Designing a minibinder against ribosomal protein uL6

The target is uL6, a protein of the large ribosomal subunit.

Target sequence: MSRIGKLPIAIPSGVEVKVGTEAVEVKGPKGVLVTPTHTELNYAVEDGHVVITRATETRTARAQHGLRRTLLANCIQGVTKGFSKTLEVIGVGYKVAVKGNLVELAVGFSHPVIMEMPEGVEAKVEGQKLTISGTSKEVVGEIAARIRRVRKPEPYKGKGIKYDNEQIRRKAGKSGGK

Starting binder, 73 residues: DDDDDDSEEERELERVFRRLERDFDRGDDEDEGEDFRRAIRILRNLPPDVSFRYEFFLQIFAQRFFKRRRRRR

Modelled complex:
Amino acid sequence: MSRIGKLPIAIPSGVEVKVGTEAVEVKGPKGVLVTPTHTELNYAVEDGHVVITRATETRTARAQHGLRRTLLANCIQGVTKGFSKTLEVIGVGYKVAVKGNLVELAVGFSHPVIMEMPEGVEAKVEGQKLTISGTSKEVVGEIAARIRRVRKPEPYKGKGIKYDNEQIRRKAGKSGGK
Amino acid sequence: DDDDDDSEEERELERVFRRLERDFDRGDDEDEGEDFRRAIRILRNLPPDVSFRYEFFLQIFAQRFFKRRRRRR
């Protein structure tokens, strides 16, 4: 039975996909990304699509097929549309600011936490919302996760840094406070 | 997290990433290119769940690598 991983990936206009022996280079309007190949997979560019097929029917080849297809598709989207994650800083007295490539978090520590955004990552603040964007889905995701870990949402009042679509599990029914 | 379970390939990859950082700091474009390609070779052959953990680092160094090359061209 064929796997979904053999479905072609469309190459949008303005995107160049160069298949090398060790890696695929994806070049587009927003930049260039690289994703490694695997020896048990075959890569082909045909009719404005890139196709990844298994050279072998091993368990390793099946696992790698799904991963490499996903990473390549992410590269194509990244160099065209980009990726972003939005975080929300919740709590009285908690603040977020951006100066250039620095993100400053005032979230209850004795000093602000300052984080430098890596190359290819942009931070933008609107009120209490911080948006991290860039070409690599993986980088944007990891940076957003690191920012959230500075002050995870606490279960009683929900104070902290959360993803904008995150549902915070709250403790209920046993508050000792009034 | 739990880095103590690293394989020898993972430890070598981490050494290569540390060398890449030094290559970048020194501005040694030839060594940086060689080390970047070595990192790709190691990473491509790791199991998927292991290799995914290193994707962040690969993309950071890739962005540095390609940005420098584009500026010179």

The site spans the target's strand residues V32 to P36, nearby loops around E22, T37 and E119, and helical stretches from A63 to L71 and E138 to R146. The binder meets it mainly with its second and third helices. All structures and binding outcomes here come from computation, and none has been measured. Each mutant carries swaps in the binder and is compared with the parent sequence, the best design so far.

Q: What happens with P47L and F52L?

A: The model predicts a large loss. In the parent sequence, loop residue P47 only grazes the target's Q64, while F52 in the third helix rests against its E138. The mutant cannot be placed reliably. Losing proline's rigidity or the aromatic ring could be responsible.

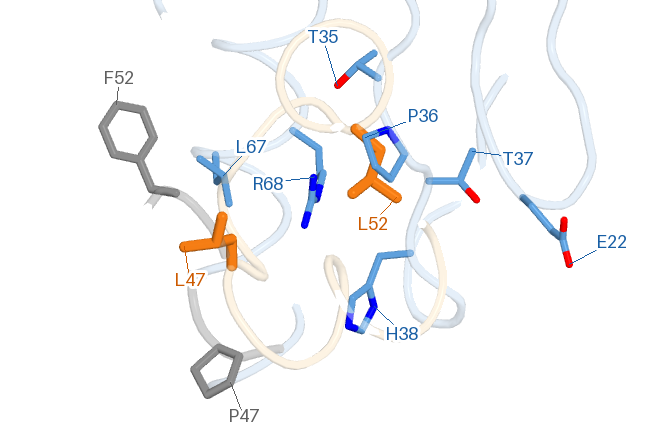
P47L and F52L overlaid on the parent's pose near target P36, L67 and R68, with old side chains gray, new ones orange and target residues blue. Dashes in these pictures mark polar contacts in a single prediction; the text follows the consensus of the predictions, so the two can differ.

Q: What about P48K with Q63D?

A: This mutant scores far below the parent, and its position on the target is uncertain. Binder P48 fits against the target's A63, Q64 and L67. Binder Q63 hydrogen-bonds to the backbone of target V32 and touches E119. Lysine may suit the first patch poorly, or aspartate may repel E119.

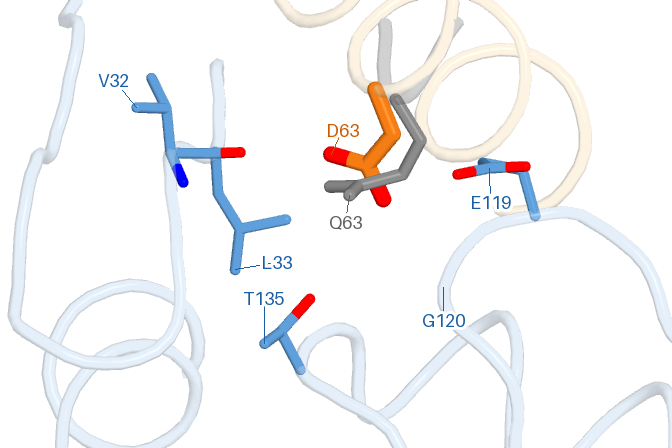
Q63D overlaid on the parent's pose near target V32 and E119.

Q: How does R44T fare?

A: Predicted affinity decreases, and no dependable pose emerges. From the second helix, R44 lies along the target's E22 and hydrogen-bonds to T37 and the backbone of T21. Threonine is probably too short to span these loops.

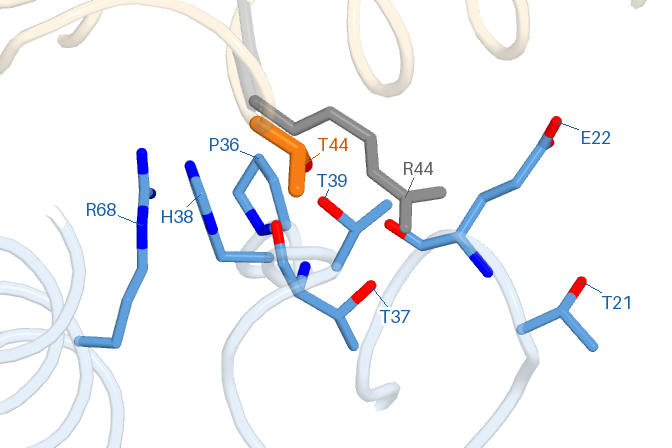
R44T overlaid on the parent's pose near target T21, E22 and T37.

Q: What do P47Y and Q63I do?

A: They are predicted to be very damaging, leaving the binding mode unresolved. Tyrosine replaces the loop proline beside the target's Q64, and isoleucine cannot make glutamine's hydrogen bond to target V32. Their effects cannot be separated.

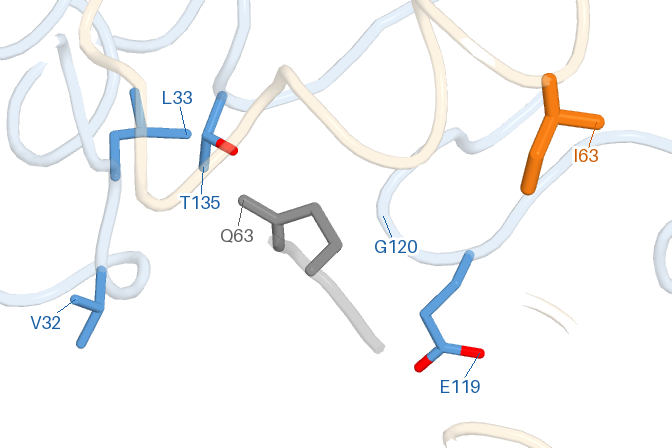
Q63I overlaid on the parent's pose near target V32 and E119.

Q: What follows from I40V and R41A?

A: They are predicted to be tolerated, without gain, so the parent stays. Binder I40 touches the target's E22, A23 and P36, and R41 forms a salt bridge with E22. Neither smaller replacement keeps a steady contact. The pose shifts and R44 loses its loop contacts, but binder F52 and E55 reach target L67, and F56 reaches E138, perhaps compensating.

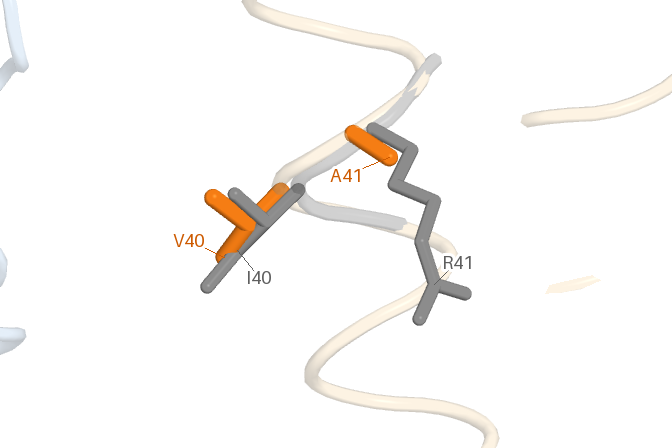
I40V and R41A, with the old binder overlaid on the new pose and no target residue close enough to draw.

Q: What is the effect of F56E?

A: It brings a large predicted loss, with no trustworthy placement. F56, in the third helix, nestles among the target's V139, E142, I143 and R146. Glutamate likely fails to cover the hydrophobic side chains and puts a negative charge beside E142.

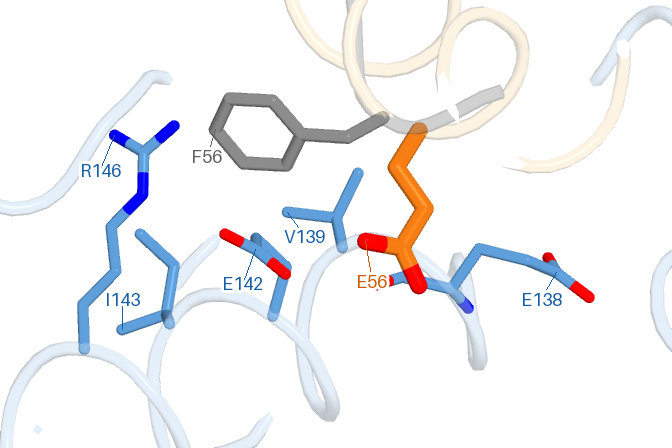
F56E overlaid on the parent's pose near target V139, E142, I143 and R146.

Q: How do F24L and E55Q compare?

A: The mutant scores above the parent and replaces it. Position 24, in the first helix, has no steady target contact either way. Q55 keeps glutamate's contacts with the target's L71 and E138 while removing a like charge beside E138, a plausible explanation, though the swap is not tested alone. Binder R44 also gains hydrogen bonds to target R68 and the T37 backbone, and F52 reaches L67.

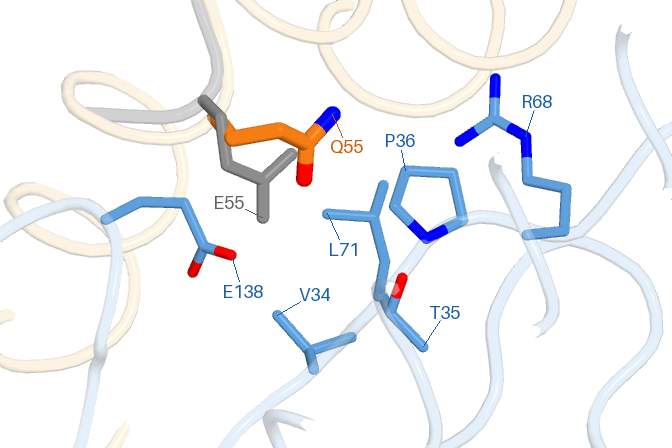
E55Q beside target L71 and E138.

Q: What comes of L58F and Q63A?

A: Predicted affinity increases, and both swaps are carried forward. L58 touches the target's P36, whereas the larger F58 also reaches V34, probably covering this hydrophobic strand better. The binder's new A63 still touches target E119 but gives up the hydrogen bond to V32, so that bond appears dispensable. Binder F66 also loses contact with target E25.

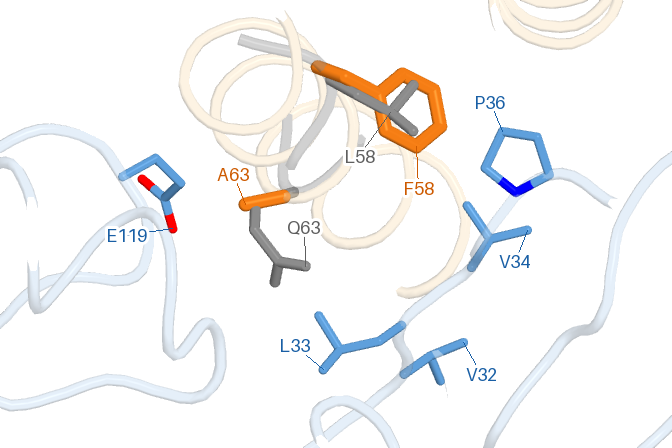
L58F and Q63A near target V32, V34, P36 and E119.

Q: What about R64Q and F66Y?

A: The pair gives a predicted loss. Binder position 64 still touches the target's E119, but without a positive charge. Y66 keeps phenylalanine's contacts with target V32 and V34 and adds a hydrogen bond to E25. That bond may not repay the lost charge or the cost of taking a hydroxyl out of water.

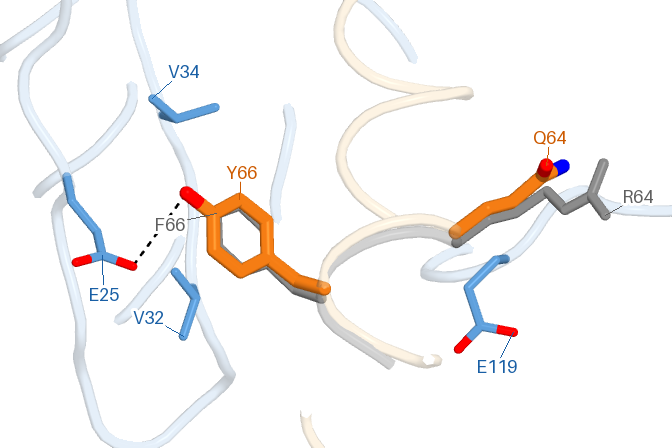
R64Q and F66Y near target E25, V32, V34 and E119.

Q: What happens with F58L and F66W?

A: This mutant scores far below the parent. Leucine at 58 retains only the target's P36, while tryptophan at 66 touches E25 and V32. Both positions let go of target V34, which plausibly explains the drop.

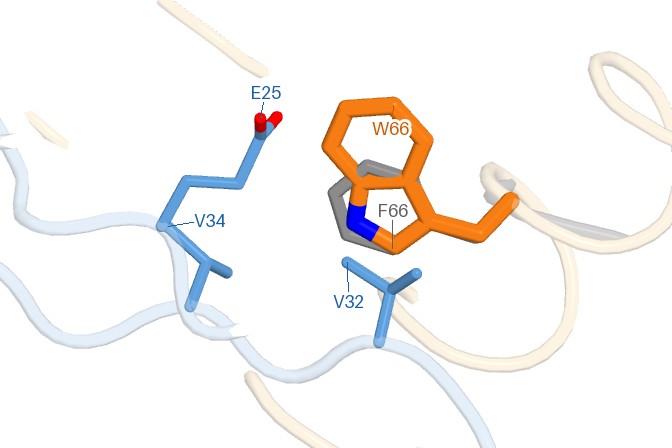
F66W near target E25, V32 and V34.

Q: And F66L alone?

A: It is predicted to be advantageous and enters the parent sequence. Leucine keeps the contacts with the target's V32 and V34 and adds L33. A smaller aliphatic side chain seems to fit this strand more closely than an aromatic ring.

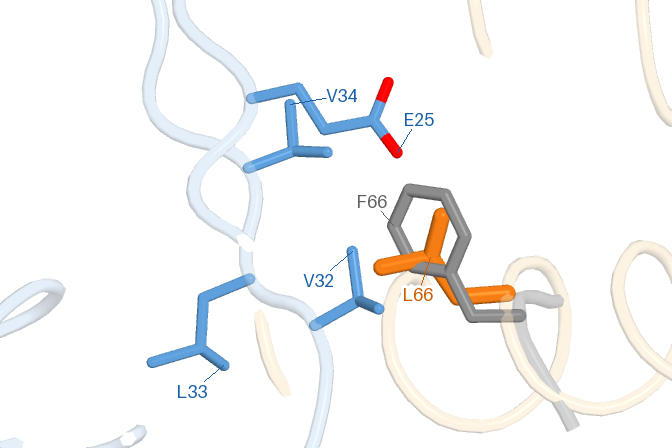
F66L beside target V32, L33 and V34.

Q: How do R44K and Q55F fare?

A: Predicted affinity decreases sharply. Lysine still bonds to the target's T21 backbone and gains a bond to H38 through its own backbone, but loses arginine's hydrogen bonds to T37. F55 keeps target L71 and trades E138 for P36. Binder I40, S51 and L66 also lose contacts, suggesting a wider disturbance that either swap could cause.

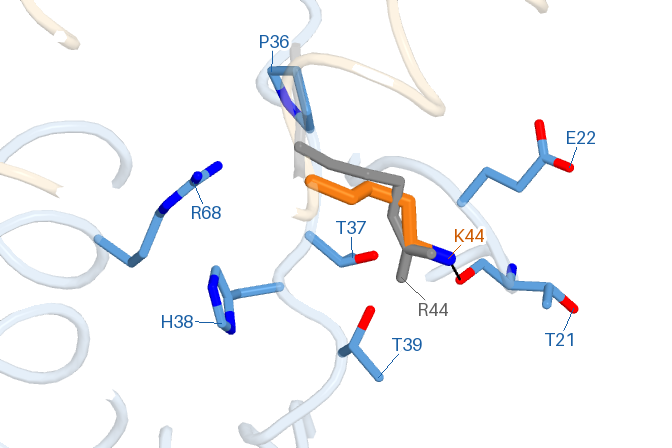
R44K near target T21, E22, T37 and H38.

Q: What do S51V and Y54N do?

A: They yield a predicted gain, and both are kept. Early in the third helix, S51 hydrogen-bonds to the target's R68. Valine instead lies against L67 and R68, and the backbone of binder L43 gains a hydrogen bond to R68. Position 54 has no steady target contact either way, so nonpolar packing at 51 is the likelier, though unproven, cause.

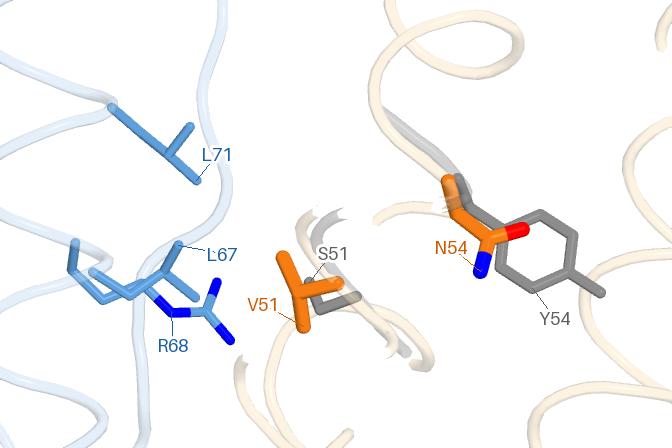
S51V and Y54N near target L67, R68 and L71.

Q: What is the effect of L43M with I60M?

A: The mutant scores about level with the parent, which stays. M43 preserves leucine's contact with the target's P36 and its backbone bond to R68. M60 keeps target P118 but loses V139, and binder F52 leaves L67, at no clear predicted cost.

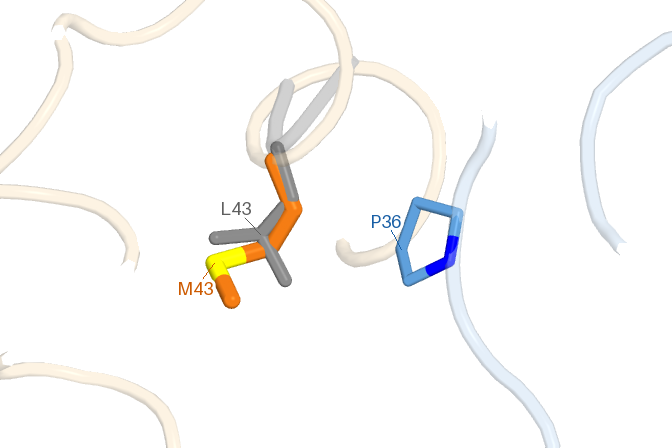
L43M beside target P36.

Q: What if L43M comes with E14S?

A: Predicted affinity is essentially unchanged, and neither swap is kept. Position 14, in the first helix, makes no steady target contact before or after. M43 again reproduces leucine's contacts, while binder F58 slips off target V34.

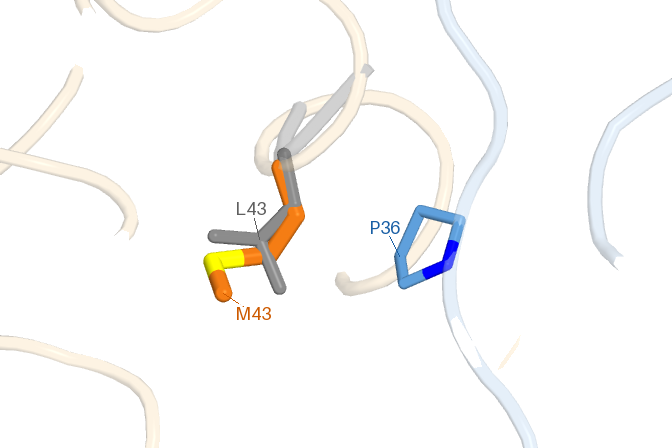
L43M, from the mutant with E14S, beside target P36.

Q: What comes of I40Y and V51I?

A: The prediction is a large loss. Y40 keeps the target's E22 and P36 but loses A23, and I51 keeps L67 but loses R68. Binder P48 and F52 also leave target L67, and L43 loses its bond to R68. Extra bulk at either position may push the surfaces apart.

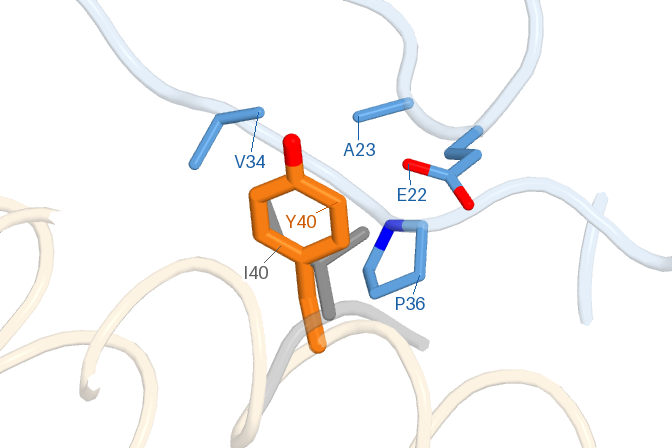
I40Y near target E22, A23 and P36.

Q: Which design is best overall?

A: The one carrying F24L, S51V, Y54N, E55Q, L58F, Q63A and F66L. It scores far above the start, with a confidently predicted interface.

Final sequence: DDDDDDSEEERELERVFRRLERDLDRGDDEDEGEDFRRAIRILRNLPPDVVFRNQFFFQIFAARFLKRRRRRR

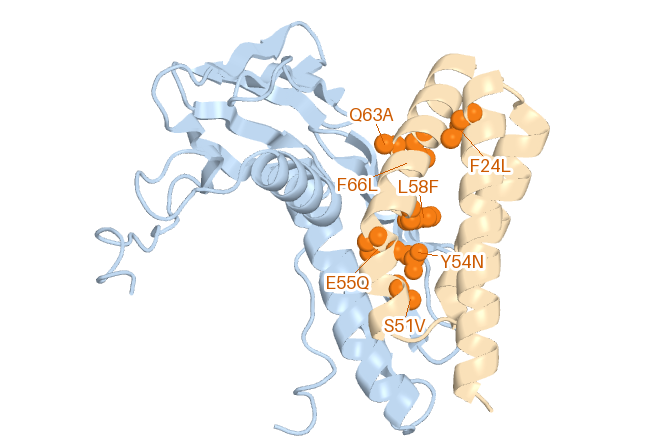
The final complex, with the target pale blue, the binder pale orange and side chains that differ from the start as orange spheres.

Q: What does this target want from a binder?

A: The predictions favor well-fitted hydrophobic side chains edged by polar contacts. Single swaps give the clearest evidence: binder F56 among the target's V139, I143 and R146, leucine at 66 along its V32 to V34, and a long arginine at 44 reaching its T21 and T37.

Paired swaps suggest phenylalanine at 58 over target V34 and P36, valine at 51 against target L67 and R68, neutral glutamine at 55 beside target E138, and small alanine at 63. The best design also keeps binder P47, P48 and F52, with K67 and R69 forming salt bridges to target E119 and E25. Position 43 accepts leucine or methionine.

The predictions argue against glutamate at 56 and threonine at 44. More tentatively, they disfavor acidic side chains near target E119 or E138, aromatic rings at 66, and added bulk at 40 or 51.